Engineer: A loop methionine stands out at this site on the anti-sigma F factor antagonist from Eubacteriales, with the CDR1 and CDR2 loops of our nanobody binder gathered around it.

The target is: MNLEFEYIKEDKLLIVKIIAEIDHHTTEKLRRKIDNEITRYMPRKVIFNFDKVSFMDSAGIGMIIGRYKIIKMLGGELEIKNVSRSIRKVFEMSGITKIIKLEEGEVYA

The starting binder is: DVQLQESGGGLVQAGGSLRLSCAASGSNPPFIVTGWWRQAPGKEREFVARIQSDGSTLLADSVKGRFTISIDSAENTLALQMNRLKPEDTAVYYCFAYNSEFYWGQGTQVTVSS

Predicted structure:
């Protein structure tokens, strides 16, 4: 399973655990599944848990930016947690860290 | 094509009220959520409020207690009731609708004088 979702109703928080490489082969399916859950719950906050993500290319960056824009337009917030050193570098070089917070805190799956 | 049109903007004294409306025309897919954004001169766009098809709402902290978002079932229009207006509420207000894609209106000017 490439994604796991948990919705915490009292916090209106959607946690998305990504259990796949995020590249041009996977992003379209990941995007669709994530968009369906965002639409279903209309969360105030979304956390992407990158705990299991070891690789991401430019297609993956685009997918993340696209989800940020949707969540922001709906009045919500997006945080990304548990990013490995290598993935953090990808985020930093892309400039995405200037608009999306990268947190090192604990995240329940 | 979906087209959204705002109305009800204008000039009002601080402390006053305005009611904005947004109507959809054209081929309308079922919208999951509709709402409002605003943009003040020289500032970034700011989320104001949304309402889902089931009636649940979300309002920005800056407008909670002063603004109410609703659907007028008789006219099938989105409404934003703005009470206790402040000069800081001066902006162009845009309605939006979402179902897989976002649809935007052209905006209506709200000006709150002190």
């Amino acid at each position: 399973m490439n994604l796991e979702f948990e919705y915490i109703k009292e916090d209106k928080l959607l946690i998305v655990k990504i259990i796949a490489e995020i590249d041009h082969h996977t992003t379209e399916k990941l995007r669709r599944k994530i968009d369906n859950e965002i639409t279903r719950y209309m969360p105030r906050k979304v956390i992407f848990n990158f705990d299991k993500v070891s690789f991401m290319d430019s297609a993956g960056i685009g997918m993340i930016i696209g989800r940020y824009k949707i969540i922001k337009m709906l009045g919500g917030e997006l945080e990304i947690k548990n990013v490995s050193r290598s993935i953090r570098k990808v985020f930093e070089m892309s400039g995405i860290t200037k608009i999306i917070k990268l947190e090192e805190g604990e995240v329940y799956a | 094509d979906v087209q959204l049109q705002e109305s009800g903007g204008g000039l009002v004294q601080a402390g006053g009220s305005l009611r904005l409306s947004c109507a959809a025309s054209g081929s309308n897919p079922p919208f999951i959520v509709t709402g409002w954004w605003r943009q003040a001169p020289g500032k970034e766009r700011e989320f104001v409020a949304r309402i889902q098809s089931d009636g649940s709402t979300l309002l920005a902290d800056s407008v909670k207690g002063r603004f109410t978002i609703s659907i007028d079932s008789a006219e099938n229009t989105l409404a934003l009731q703005m009470n206790r207006l402040k000069p800081e509420d001066t902006a162009v207000y845009y309605c939006f609708a979402y179902n897989s894609e976002f649809y935007w209106g052209q905006g209506t000017q709200v000006t709150v004088s002190s």

Analyst: That is the target's Met42, numbering sequentially along each chain rather than by an antibody scheme. All structures and outcomes here are computed predictions, and real binding may differ.

Engineer: The binder's Phe102, in CDR3, rests against the target's helical Ile70, Met73 and Leu74. How does phenylalanine 102 to leucine alter recognition?

Analyst: Predicted recognition worsens sharply, and no reliable bound arrangement emerges. Leucine is hydrophobic too, but probably cannot cover this patch as the ring does.

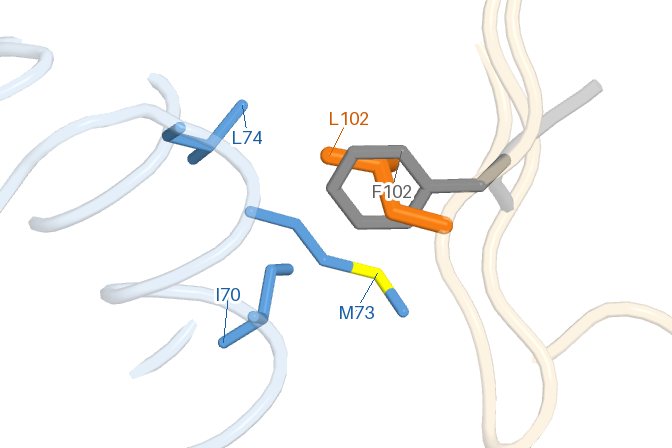
Phenylalanine 102 to leucine, with the old side chain gray, the new one orange, and the target's Ile70, Met73 and Leu74 blue. These views use one predicted model apiece and draw its polar contacts as dashes; the text goes by what most predictions agree on, which may be fewer bonds.

Engineer: Arg50, in CDR2, lies against the target's Met42 and hydrogen bonds to the backbone of Met42 and Leu74. Would you keep arginine 50 to glycine?

Analyst: Drop it; predicted binding suffers badly. The binder's placement becomes uncertain, plausibly because glycine has no side chain to reach that backbone.

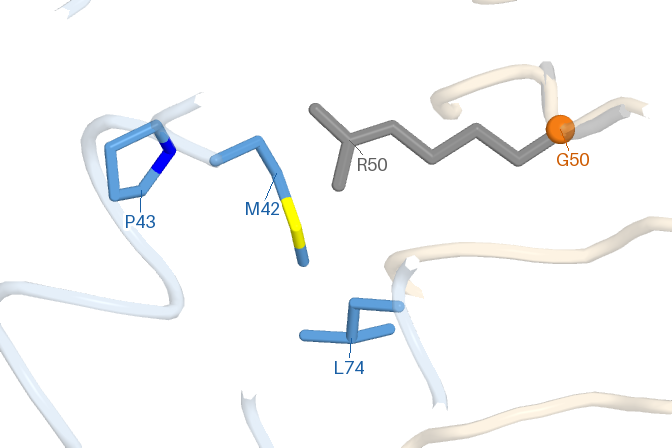
Arginine 50 to glycine, overlaid on the earlier pose beside the target's Met42, Pro43 and Leu74.

Engineer: Rate arginine 50 to methionine, at that same backbone contact, for affinity.

Analyst: Strongly negative in the prediction, with no convincing complex. Methionine offers length but donates no side-chain hydrogen bonds, which suggests that packing alone is insufficient.

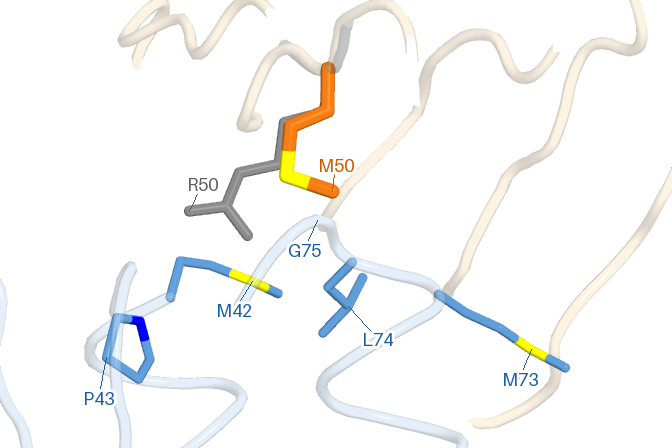
Arginine 50 to methionine, overlaid on the earlier pose near the target's Met42, Pro43, Met73, Leu74 and Gly75.

Engineer: What does arginine 50 to lysine do to affinity, with a positive charge still facing that backbone?

Analyst: It is predicted to reduce it, though less severely, and the pose remains doubtful. Charge may help, but one amine probably cannot bridge backbone oxygens as arginine's broad guanidinium group can.

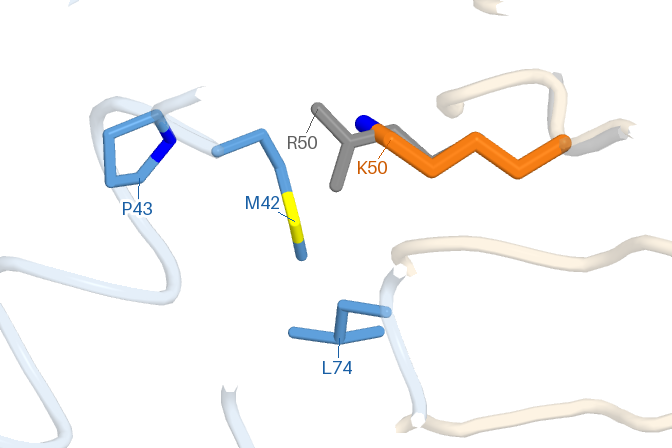
Arginine 50 to lysine, superimposed on the earlier pose by the target's Met42, Pro43 and Leu74.

Engineer: Gln52, in CDR2, touches the target's Met42. What happens to binding with glutamine 52 to asparagine?

Analyst: Predicted binding stays about level. The shorter amide still reaches Met42, which may be why. The starting design remains the current lead.

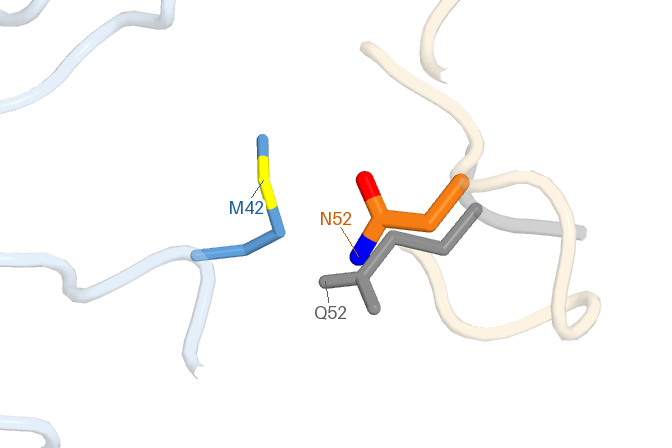
Glutamine 52 to asparagine beside the target's Met42.

Engineer: This trial combines arginine 50 to serine, at the backbone contact, with phenylalanine 96 to leucine and tyrosine 98 to leucine in CDR3. Phe96 grazes the target's Met73 and Leu74, and Tyr98 leans on Leu74. How does recognition change?

Analyst: It is predicted to worsen greatly, leaving no dependable pose. Losing Arg50 could be enough, but the mutations' effects cannot be separated.

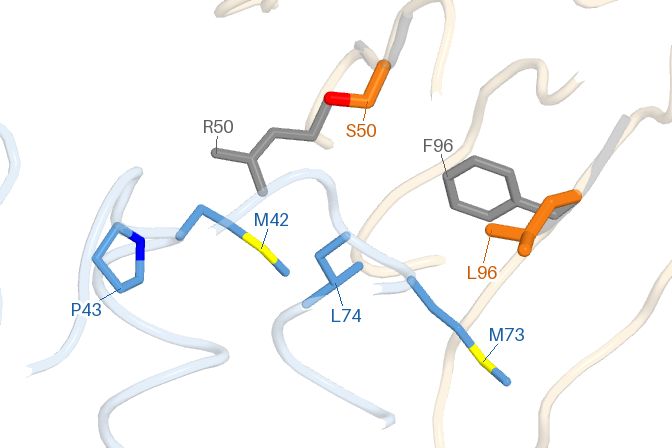
Arginine 50 to serine and phenylalanine 96 to leucine, overlaid on the earlier pose near the target's Met42, Met73 and Leu74.

Engineer: Would you keep glutamine 52 to isoleucine, leucine 58 to tryptophan and phenylalanine 102 to methionine together? The old residues meet the target's Met42, Arg44 and helical patch, respectively.

Analyst: Drop them; modelled binding suffers heavily, and the binder has no clear placement. The lost Phe102 ring is one suspect, and tryptophan's bulk in CDR2 is another.

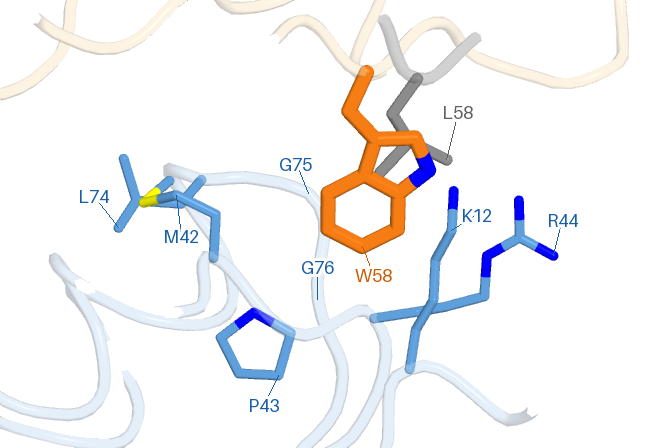
Leucine 58 to tryptophan among target residues including Met42, Arg44 and Gly75.

Engineer: Rate proline 29 to leucine and isoleucine 32 to alanine in CDR1, together with serine 100 to glycine in CDR3. Only Ile32 has a steady contact, with the target's helical Thr39.

Analyst: Positive for predicted affinity, so this becomes the current lead. Leu29 makes no lasting contact, Ala32 and Gly100 just brush Thr39, and the binder's Trp37 loses its packing against the target's Lys72. Those contacts don't explain the gain, and no single mutation can take the credit.

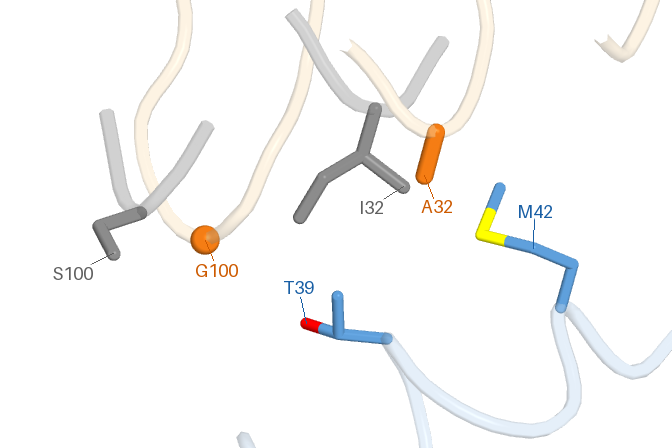
Isoleucine 32 to alanine and serine 100 to glycine near the target's Thr39 and Met42.

Engineer: On that lead, what do alanine 32 to leucine, valine 33 to isoleucine and arginine 50 to leucine do to affinity? Ala32 skims the target's Thr39, while Val33 and the backbone-binding Arg50 touch Met42.

Analyst: They reduce predicted affinity steeply, with no trustworthy complex. That fits the other Arg50 replacements, although the larger CDR1 side chains may contribute.

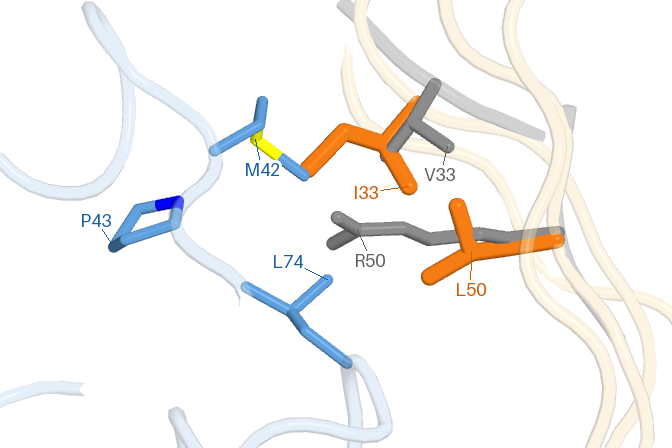
Arginine 50 to leucine and valine 33 to isoleucine, placed on the earlier pose by the target's Met42, Pro43 and Leu74.

Engineer: In the current lead, Tyr98 contacts the target's Thr39, Ile70 and Leu74 and hydrogen bonds to Thr39. What happens with tyrosine 98 to phenylalanine?

Analyst: Binding is expected to stay about level, and the lead keeps tyrosine. Phenylalanine preserves the packing without the hydrogen bond, so the hydroxyl seems dispensable.

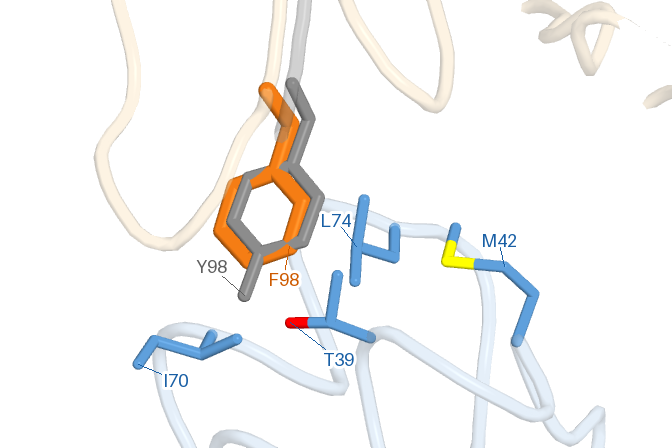
Tyrosine 98 to phenylalanine with the target's Thr39, Met42, Ile70 and Leu74.

Engineer: How does phenylalanine 102 to tyrosine, against the target's Ile70, Met73 and Leu74, alter recognition?

Analyst: Computed recognition worsens greatly, and the pose is unresolved. The hydroxyl may crowd this hydrophobic patch or be buried without a partner.

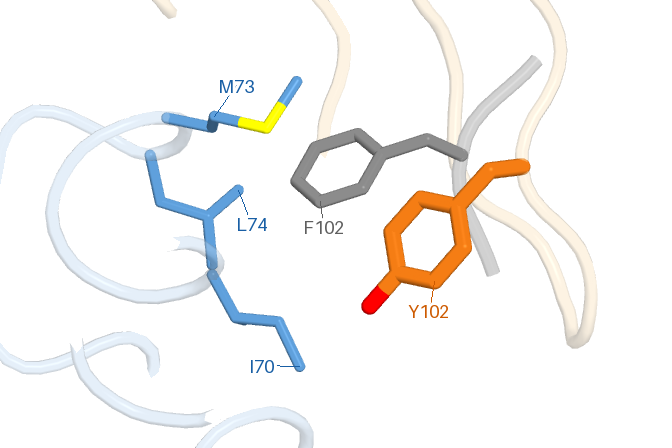
Phenylalanine 102 to tyrosine, overlaid on the earlier pose beside the target's Ile70, Met73 and Leu74.

Engineer: At that same patch, would you keep phenylalanine 102 to leucine now that the lead has changed?

Analyst: Drop it; predicted binding again suffers severely, without a credible pose. The preference for phenylalanine's shape appears to hold in both backgrounds.

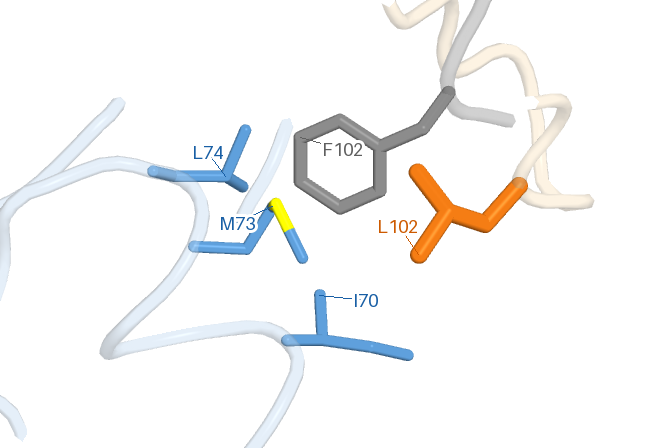
Phenylalanine 102 to leucine with the target's Ile70, Met73 and Leu74.

Engineer: Ala32 lightly touches the target's Thr39. Rate alanine 32 to tyrosine.

Analyst: Negative for predicted affinity. Tyr32 finds no steady target contact, so perhaps the large ring cannot settle beside Thr39.

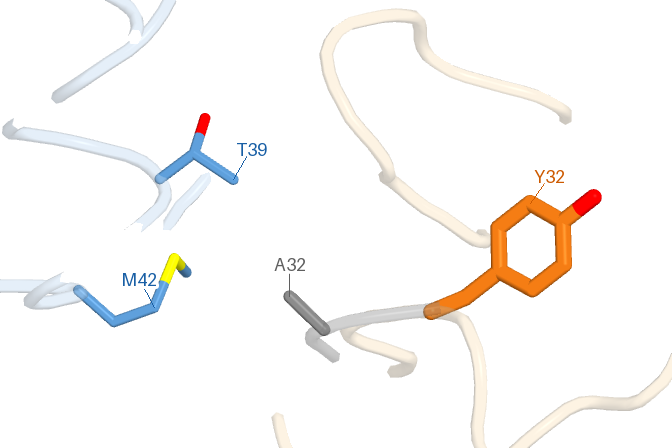
Alanine 32 to tyrosine near the target's Thr39 and Met42.

Engineer: Arg50 still bridges the target's backbone at Met42 and Leu74. What does arginine 50 to valine do to affinity?

Analyst: A large drop is predicted, with no well-defined docking. Short, nonpolar valine presumably cannot replace that bridge.

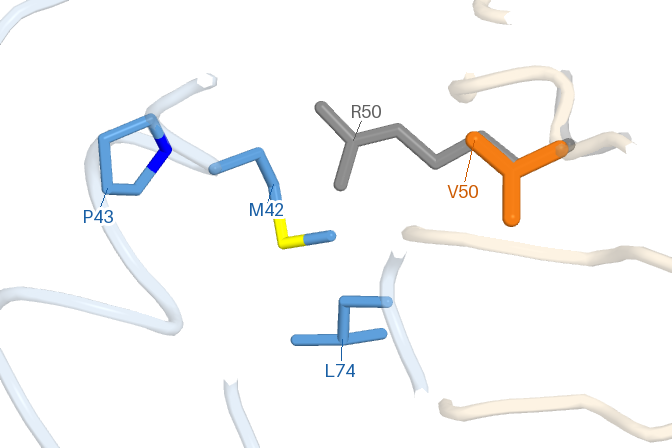
Arginine 50 to valine, superimposed on the earlier pose near the target's Met42, Pro43 and Leu74.

Engineer: What happens to binding with tyrosine 98 to valine, where the ring spans the target's Thr39, Ile70 and Leu74?

Analyst: Modelled binding deteriorates greatly, and the complex becomes uncertain. Valine is probably too small to span those residues.

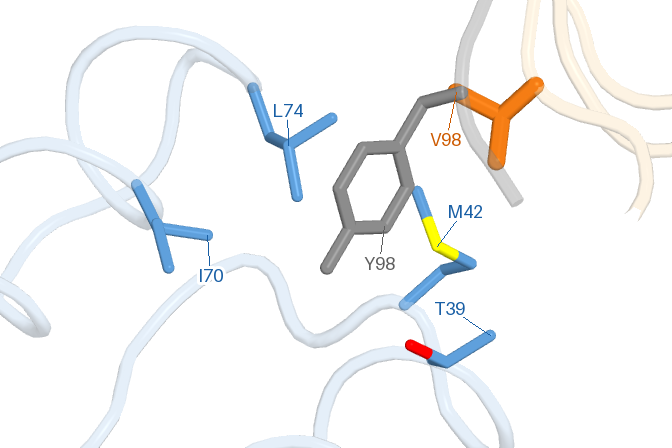
Tyrosine 98 to valine, overlaid on the earlier pose with the target's Thr39, Met42, Ile70 and Leu74.

Engineer: And how does tyrosine 98 to leucine, alone at that same surface, alter recognition?

Analyst: Predicted recognition is again far worse, with no settled placement. Since phenylalanine is tolerated, a flat aromatic ring seems to matter beyond simple hydrophobicity.

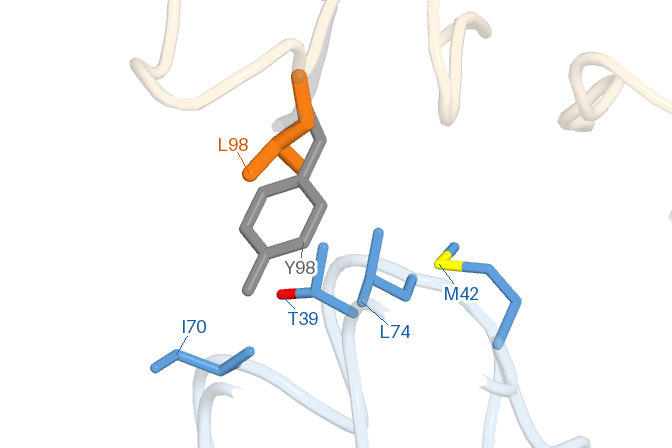
Tyrosine 98 to leucine, placed on the earlier pose with the target's Thr39, Met42, Ile70 and Leu74.

Engineer: Val33, in CDR1, sits against the target's Met42. Would you keep valine 33 to serine?

Analyst: Keep it; predicted binding improves, making this the current lead. Ser33 still touches Met42, and Ala32 now does too. Arg50 gains a hydrogen bond to the target's Pro43 backbone and packing against Leu74. The smaller side chain may let its neighbours settle closer.

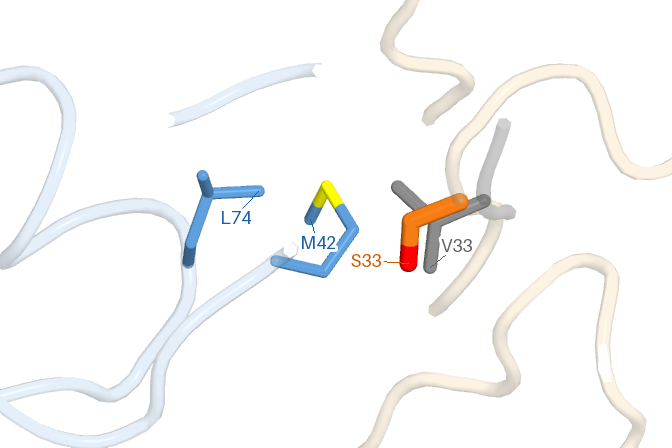
Valine 33 to serine beside the target's Met42 and Leu74.

Engineer: With Ser33 in place, Gln52 still meets the target's Met42. Rate glutamine 52 to asparagine here.

Analyst: Positive for predicted affinity, and it joins the current lead. Asn52 also touches Met42, so the contacts don't explain the gain. The same mutation is neutral in the starting design, suggesting that its value depends on the surrounding residues.

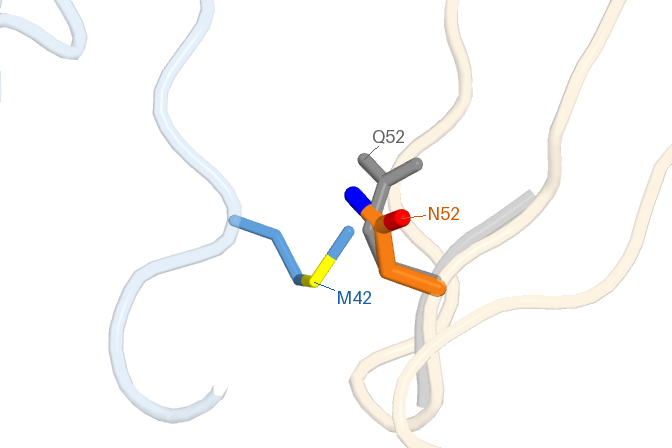
Glutamine 52 to asparagine next to the target's Met42.

Engineer: Tyr98 now nestles against the target's Thr39, Met42, Ile70 and Leu74. What happens with tyrosine 98 to alanine?

Analyst: Binding is expected to deteriorate sharply, and no reliable pose remains. A methyl group probably leaves a gap where the ring sits.

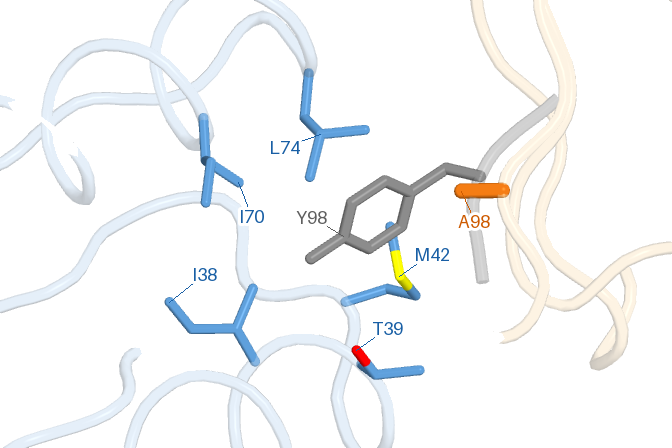
Tyrosine 98 to alanine, overlaid on the earlier pose with the target's Ile38, Thr39, Met42, Ile70 and Leu74.

Engineer: Which design comes out best overall?

Analyst: The one carrying proline 29 to leucine, isoleucine 32 to alanine, serine 100 to glycine, valine 33 to serine and glutamine 52 to asparagine. Its predicted binding is far better than the starting design's, with moderate confidence in the interface.

Its sequence is: DVQLQESGGGLVQAGGSLRLSCAASGSNLPFASTGWWRQAPGKEREFVARINSDGSTLLADSVKGRFTISIDSAENTLALQMNRLKPEDTAVYYCFAYNGEFYWGQGTQVTVSS

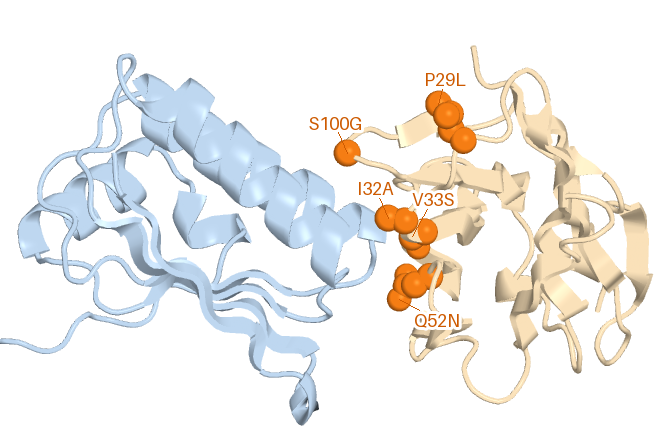
The whole final complex, with the target pale blue, the binder pale orange and side chains that differ from the start as orange spheres.

Engineer: So what does this target want from a binder?

Analyst: The predictions favor an interface carried by the binder's Arg50, Tyr98 and Phe102. Arginine at 50 hydrogen bonds to the target's backbone at Met42, Pro43 and Leu74, and even lysine falls short. Position 98 needs an aromatic ring, tyrosine or phenylalanine, across the target's Thr39, Ile70 and Leu74. Position 102 prefers plain phenylalanine against Ile70, Met73 and Leu74.

Around the target's Met42, they favor compact binder side chains: Ser33, Asn52 in that setting, and Ala32, whose benefit over isoleucine is not isolated. The binder's framework Trp37 and Phe47 add contacts but are untested, and Leu58 changes only alongside other mutations. The predictions argue against replacing Arg50, putting an aliphatic side chain at 98 or 102, or placing tyrosine at 32 or 102.